# Editing a minibinder against NrdH-redoxin

The target is NrdH-redoxin from Alkalicoccus.

Target sequence: MSVRLYTTNDCIECNFVKQALDARGVPYEVRNVREDAQYQEEVEALGYLGVPVMVYQGEAVKGMVPELEALIEKAAADQAE

Starting binder: QQQQSAAEVDEEIRRLGRKMRRFVHRMIRRRKAAGSGEDTRREIRSLRKLLKKIKKQVRAYRRAKKAQQQQQ

The predicted pose of the binder on its target:
Amino acid sequence: MSVRLYTTNDCIECNFVKQALDARGVPYEVRNVREDAQYQEEVEALGYLGVPVMVYQGEAVKGMVPELEALIEKAAADQAE
Amino acid sequence: QQQQSAAEVDEEIRRLGRKMRRFVHRMIRRRKAAGSGEDTRREIRSLRKLLKKIKKQVRAYRRAKKAQQQQQ
Repeated sequence: MSVRLYTTNDCIECNFVKQALDARGVPYEVRNVREDAQYQEEVEALGYLGVPVMVYQGEAVKGMVPELEALIEKAAADQAE
Repeated sequence: QQQQSAAEVDEEIRRLGRKMRRFVHRMIRRRKAAGSGEDTRREIRSLRKLLKKIKKQVRAYRRAKKAQQQQQ
């Protein structure tokens, strides 16, 4: 199962999350909410109104919060397996 | 528009840059506490490179936003 990352245009926080995932060697799929209205609907179905949102193994986290650090670490540890 | 001034936008971008660097410093601390060895050293090197990139990217983003606002 891979990381999904919901983003938008001109989003510095989104770019940061991409780079943090890259630095930890975690592959991810980008879903830009400006490219398809369905992606915004998916974000809202997860309970959020905005981006970035990272989804991994059924867990979703919005924004640069400690829970995001933990989810990135979980995904990175799974890559080592 | 219910918009921030140019100075307020610039300060918010700078604040985000500080938040991002703090985030990476915590990731480095957690990685150091979790282990050692070559994988650990390589990942910490990558995270330290990210700290340098954040400063550069924040400067570029500030310049781009400033140029957009001046074109109006």

All structures and binding outcomes described here are computed predictions, not measurements.

## K19E and I54P

What happens when binder Lys19, against target Met64, becomes glutamate and binder Ile54, against target Phe16, becomes proline?

The variant scores far below the starting design, which remains the best design so far. No reliable binding pose emerges. Proline probably disrupts the binder's second helix, though the charge reversal on its first may contribute.

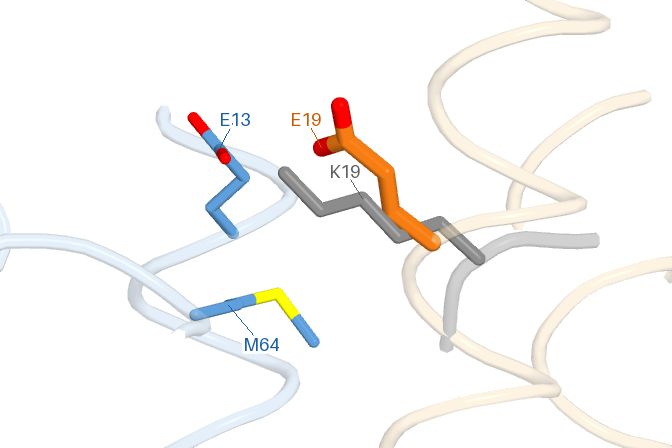
K19E is shown near target Glu13 and Met64, with the old side chain gray, the new one orange and target residues blue. Only one of the repeated predictions is pictured each time, with dashes for its possible hydrogen bonds; the text follows the consensus of the predictions, so the two can differ.

## S46W and K53T

On the binder's second helix, Ser46 rests on target Ala23 and Lys53 grazes target Gln19. How do tryptophan and threonine fare in their places?

They are predicted to weaken binding greatly and are dropped. The binder cannot be placed with confidence; perhaps tryptophan is too bulky here, but neither edit is tested alone.

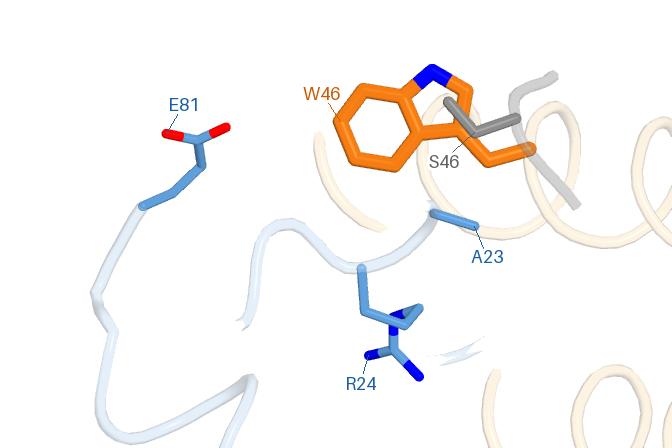
S46W is shown with target Ala23, Arg24 and Glu81.

## K53S and Q57L

What if binder Lys53, grazing target Gln19, becomes serine while binder Gln57, hydrogen-bonded to that same residue, becomes leucine?

Predicted binding is essentially unchanged, and neither edit is kept. Ser53 takes over the hydrogen bond, Leu57 meets target Ile12, and binder Leu50 reaches target Phe16. The gains may simply balance what is given up.

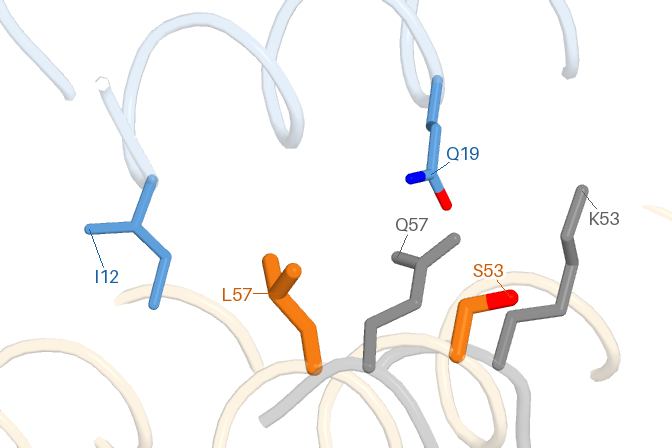
Q57L and K53S are shown with target Ile12 and Gln19.

## M20K

Binder Met20, on the first helix, lies against target Ile12, Phe16 and Met64. What does lysine do here?

It scores below the best design so far, so methionine stays. Lys20 keeps the Phe16 and Met64 contacts, but it and binder Tyr61 both lose Ile12. Binder Lys19 gains a salt bridge to target Glu13 as binder Leu16 loses touch with it. Placing a charge in a hydrophobic patch probably costs more than such polar contacts return.

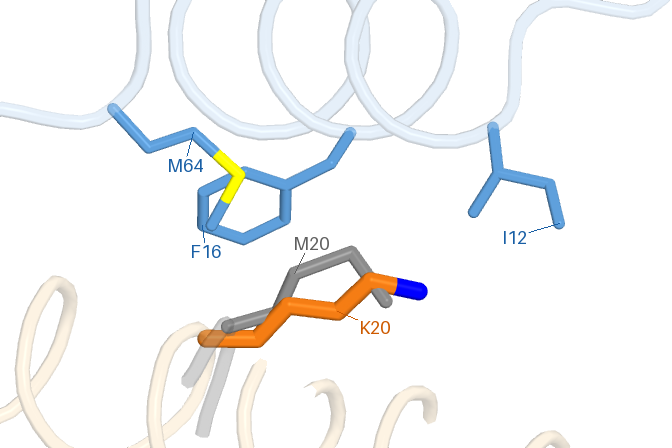
M20K is shown with target Ile12, Phe16 and Met64.

## L50A and K53L

Binder Leu50 sits against target Gln19 and Ala20, while binder Lys53 only brushes Gln19. What follows when they become alanine and leucine?

Predicted binding weakens sharply, and both edits are discarded. Ala50 still touches Gln19 but no longer reaches Ala20, and Leu53 stays at the margin. The likely cost is the space left by the shorter side chain at 50.

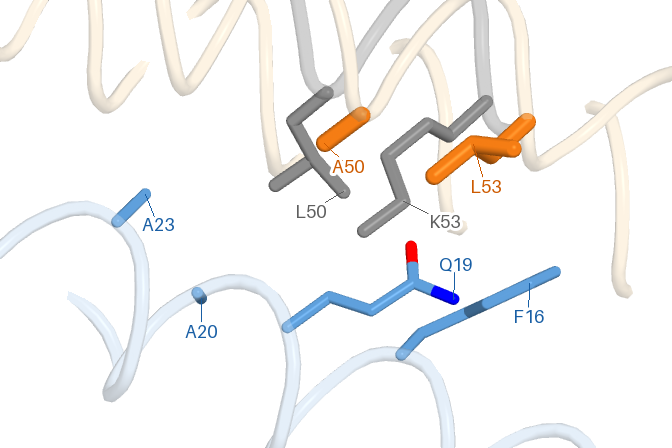
L50A and K53L are shown with target Phe16, Gln19, Ala20 and Ala23.

## I54F and K65F

How does the binder respond to phenylalanine in place of both Ile54, which touches target Phe16, and Lys65, which has no lasting target contact?

This variant scores below the best design so far and is set aside. Phe54 touches target Phe16 and Gln19, while Phe65 finds no partner. Binder Phe23 and Val24 lose Phe16, and binder Met20 loses target Ile12, suggesting that the ring at 54 crowds the first helix away.

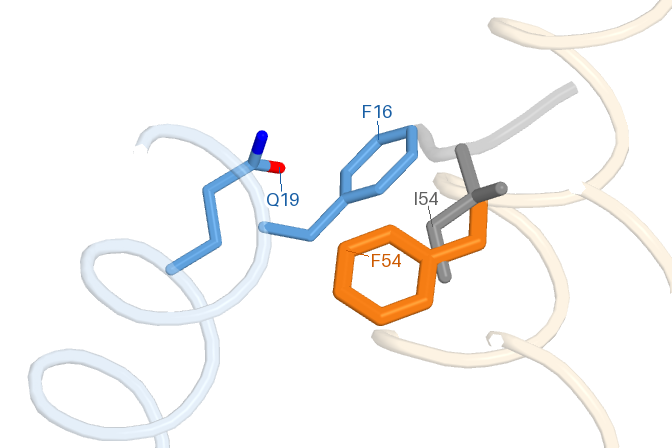
I54F is shown with target Phe16 and Gln19.

## R31Q and E43S

Target Arg24 lies near the like charge of binder Arg31, on the first helix, and forms a salt bridge with binder Glu43, on the second. What if these become glutamine and serine?

The pair is predicted to strengthen binding and is carried forward. Gln31 rests against Arg24 and hydrogen-bonds to target Glu73, while Ser43 hydrogen-bonds to Arg24. Trading repulsion for neutral polar contacts plausibly outweighs the lost salt bridge, though neither edit can be credited alone.

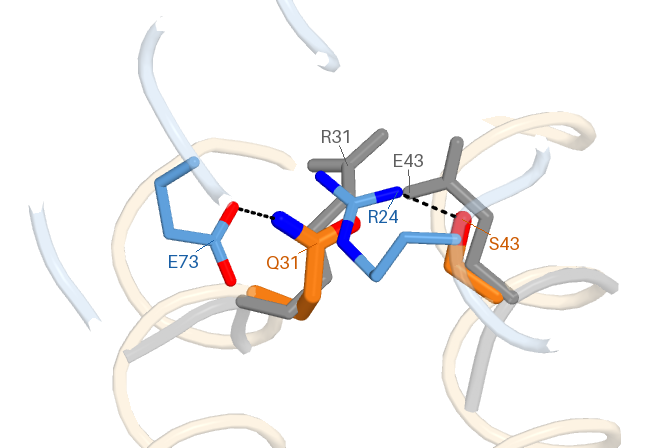
R31Q and E43S are shown with target Arg24 and Glu73.

## A64K

Binder Ala64, late in the second helix, makes no consistent contact with the target. What comes of lysine there?

It scores above the best design so far and is kept. Lys64 forms a salt bridge with Asp10 in a target loop, the likely source of the gain, since alanine has neither the reach nor the charge. Elsewhere, binder Met20 and Leu47 gain target Glu13 and Ala23 respectively, while binder Leu16 loses target Ile12.

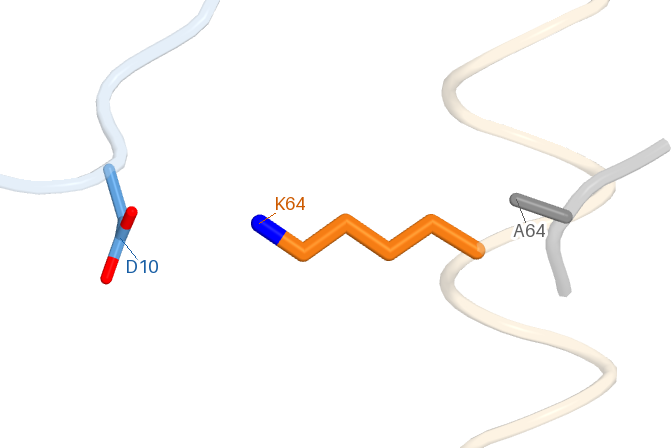
A64K is shown with target Asp10.

## Q57I and Y61F

Binder Gln57 now only skims target Ile12 and Gln19, and binder Tyr61 leans on Ile12. How do isoleucine and phenylalanine compare?

They score far below the best design so far and are not adopted. Both new side chains touch Ile12, so the contacts do not explain the drop.

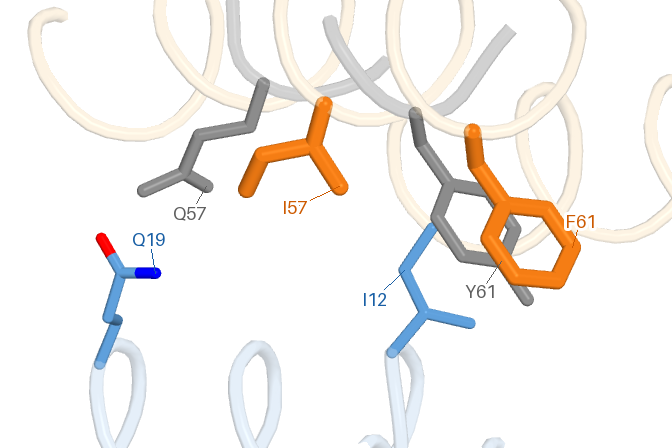
Q57I and Y61F are shown with target Ile12 and Gln19.

## E12D

What is the effect of shortening binder Glu12, a first-helix residue with no stable target contact, to aspartate?

The variant scores about level with the best design so far, and glutamate stays. Asp12 also lacks a partner and carries the same charge, which probably explains the indifference.

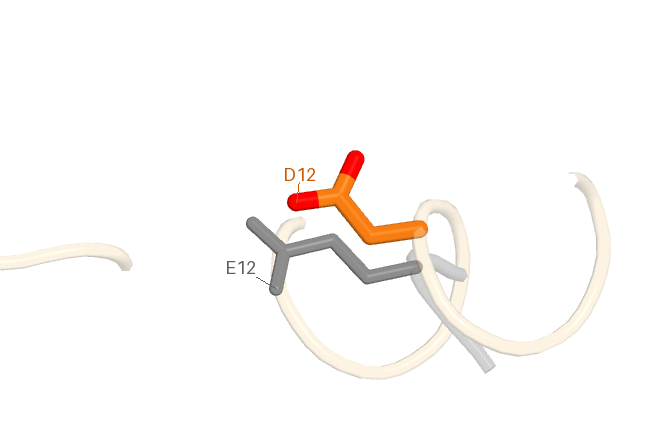
E12D is shown with no target residue close enough to draw.

## M27S

Binder Met27, on the first helix, spans target Arg24 and Glu69. What happens with serine?

The edit is predicted to weaken binding and is left out. Ser27 makes a backbone hydrogen bond with Glu69, but methionine's packing is gone, and binder Met20 and Phe23 lose target Glu13 and Met64 respectively. Serine seems too short to fill this space.

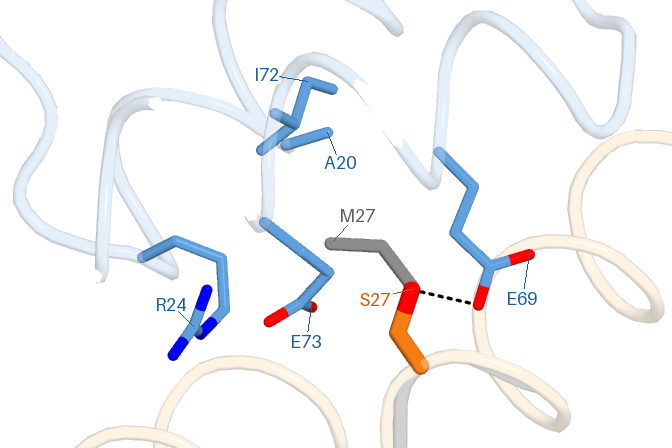
M27S is shown with target Ala20, Arg24, Glu69, Ile72 and Glu73.

## Y61S

What if binder Tyr61, which lies on target Ile12, becomes serine?

Predicted binding weakens greatly, so tyrosine remains. Ser61 holds no steady contact, and binder Met20 loses target Glu13. The large ring probably covers hydrophobic Ile12 in a way serine cannot.

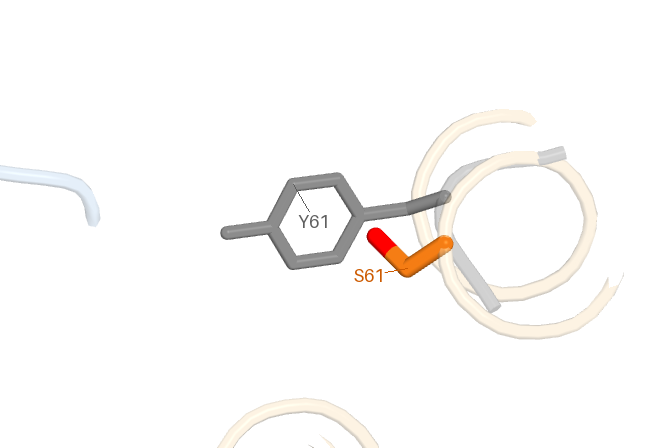
Y61S is shown with the old binder laid onto the new pose and no target residue near enough to draw.

## L50D and K53E

How do acidic residues fare in place of binder Leu50, against target Gln19 and Ala20, and binder Lys53, lightly touching Gln19?

The variant scores far below the best design so far and is rejected. There is no dependable pose to inspect. Burying aspartate beside Ala20 would likely be costly, and the charge reversal at 53 may add to that.

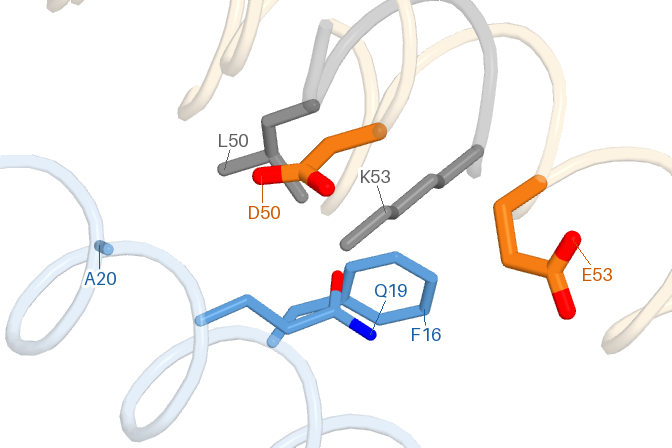
L50D and K53E are shown with target Phe16, Gln19 and Ala20.

## S46Y and L50V

Binder Ser46 meets target Ala23, and a turn later Leu50 meets target Gln19 and Ala20. What do tyrosine and valine bring?

Together they are predicted to weaken binding by a wide margin, and neither is retained. Tyr46 touches target Asp22 and Ala23, while Val50 touches target Phe16 and Gln19 but misses Ala20. That loss echoes the Ala50 variant, though bulk at 46 could also be responsible.

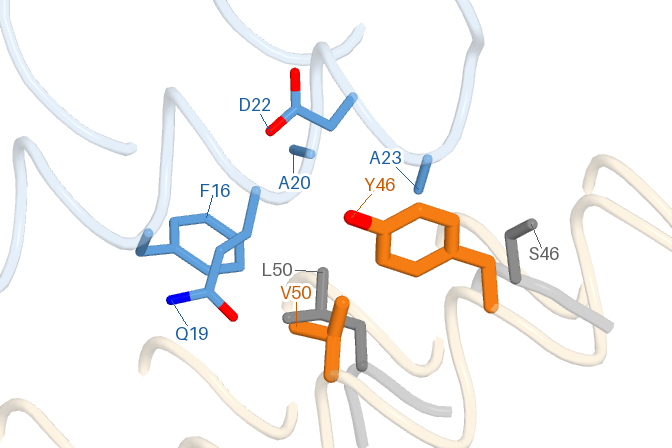
L50V and S46Y are shown with target Phe16, Gln19, Ala20, Asp22 and Ala23.

## L50Y and K64F

What results when binder Leu50, on target Gln19 and Ala20, becomes tyrosine and binder Lys64, paired with target Asp10, becomes phenylalanine?

This combination scores far below the best design so far and is dropped. Its placement on the target is uncertain. Phenylalanine cannot form the salt bridge and tyrosine may overfill the space at 50, so either could account for the result.

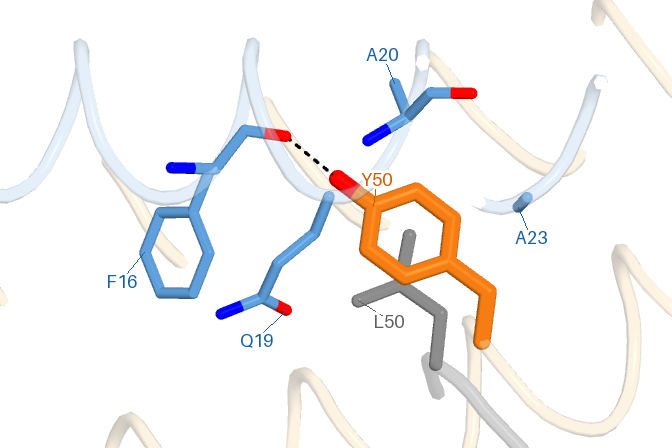
L50Y is shown with target Phe16, Gln19, Ala20 and Ala23.

## M20L and K64H

Binder Met20 now touches target Ile12, Glu13, Phe16 and Met64, while binder Lys64 pairs with target Asp10. How do leucine and histidine perform?

Binding is predicted to weaken substantially, so the earlier residues stay. Leu20 keeps only Phe16, and His64 loses Asp10. Branched leucine probably lacks methionine's reach, and histidine is short and mostly uncharged. A new salt bridge from binder Lys19 to target Glu13 apparently does not compensate.

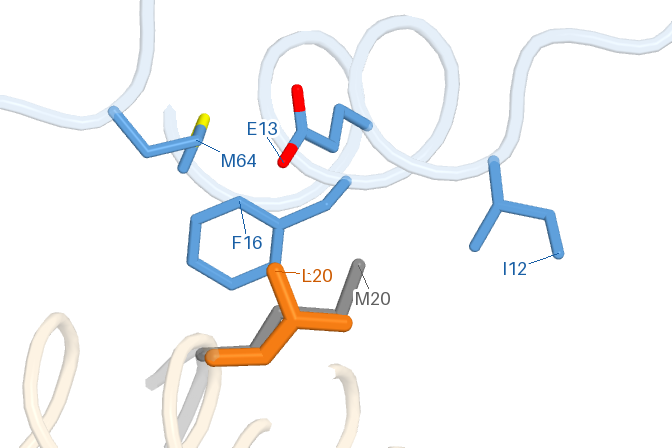
M20L is shown with target Ile12, Glu13, Phe16 and Met64.

## F23M and S46A

Binder Phe23, on the first helix, contacts target Phe16, Met64, Leu68, Glu69 and Ile72, and binder Ser46 contacts target Ala23. What if they become methionine and alanine?

The variant scores above the best design so far, and both edits are kept. Met23 retains all of the ring's partners except Ile72, and Ala46 stays on target Ala23. Binder Arg26 gains packing against Glu69, while binder Met20 loses target Met64. The contacts give no clear explanation: flexible methionine may fit more easily, or alanine may steady the helix and better match its nonpolar neighbor.

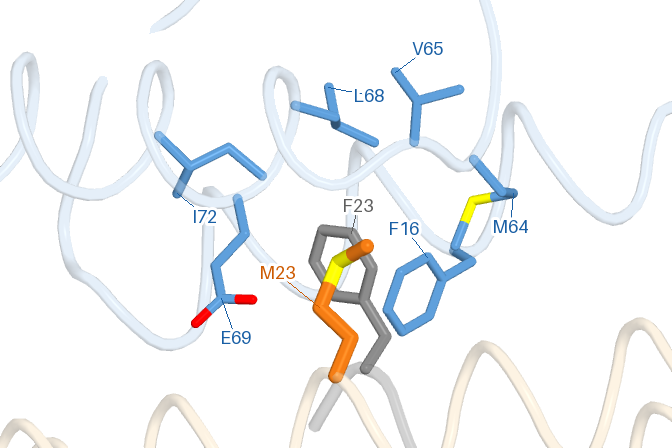
F23M is shown with target Phe16, Met64, Val65, Leu68, Glu69 and Ile72.

## The design with F23M, R31Q, E43S, S46A and A64K

These edits together give the best design overall, which scores far above the start and has a confidently predicted interface.

Final binder: QQQQSAAEVDEEIRRLGRKMRRMVHRMIRRQKAAGSGEDTRRSIRALRKLLKKIKKQVRAYRRKKKAQQQQQ

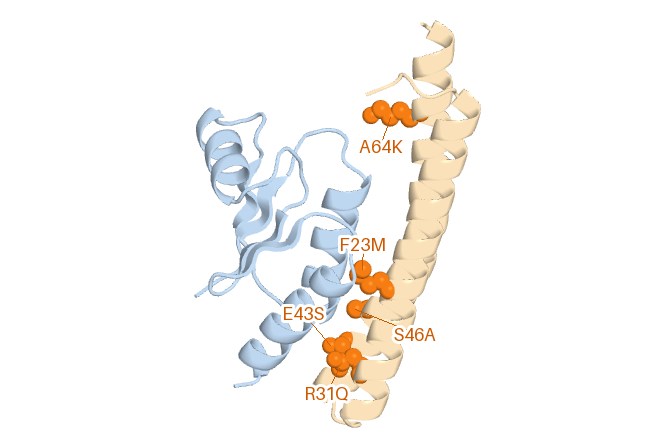
The final complex shows the target in pale blue, the binder in pale orange and the side chains changed from the start as orange spheres.

## What does this target want from a binder?

The predictions favor a closely fitted hydrophobic center. Binder Met20, Met23, Val24, Leu50 and Ile54 surround target Phe16, Tyr61 covers target Ile12, and Met27 stretches between target Arg24 and Glu69. Single edits support a nonpolar side chain at 20, a long one at 27 and a large one at 61. Leucine appears best at 50, where it reaches target Ala20, and a small residue at 46, although both inferences rest on paired edits.

Around that center, they favor complementary polar groups: binder Lys64 opposite target Asp10, and neutral Gln31 and Ser43 together beside target Arg24. Binder Arg26 and Arg30 form salt bridges with target Glu69, though no edit tests them.

They disfavor lysine at binder position 20 and serine at 27 or 61. Less certainly, they argue against proline or phenylalanine at 54, aromatic bulk at 46, a smaller, larger or charged residue at 50, and a positive charge facing target Arg24.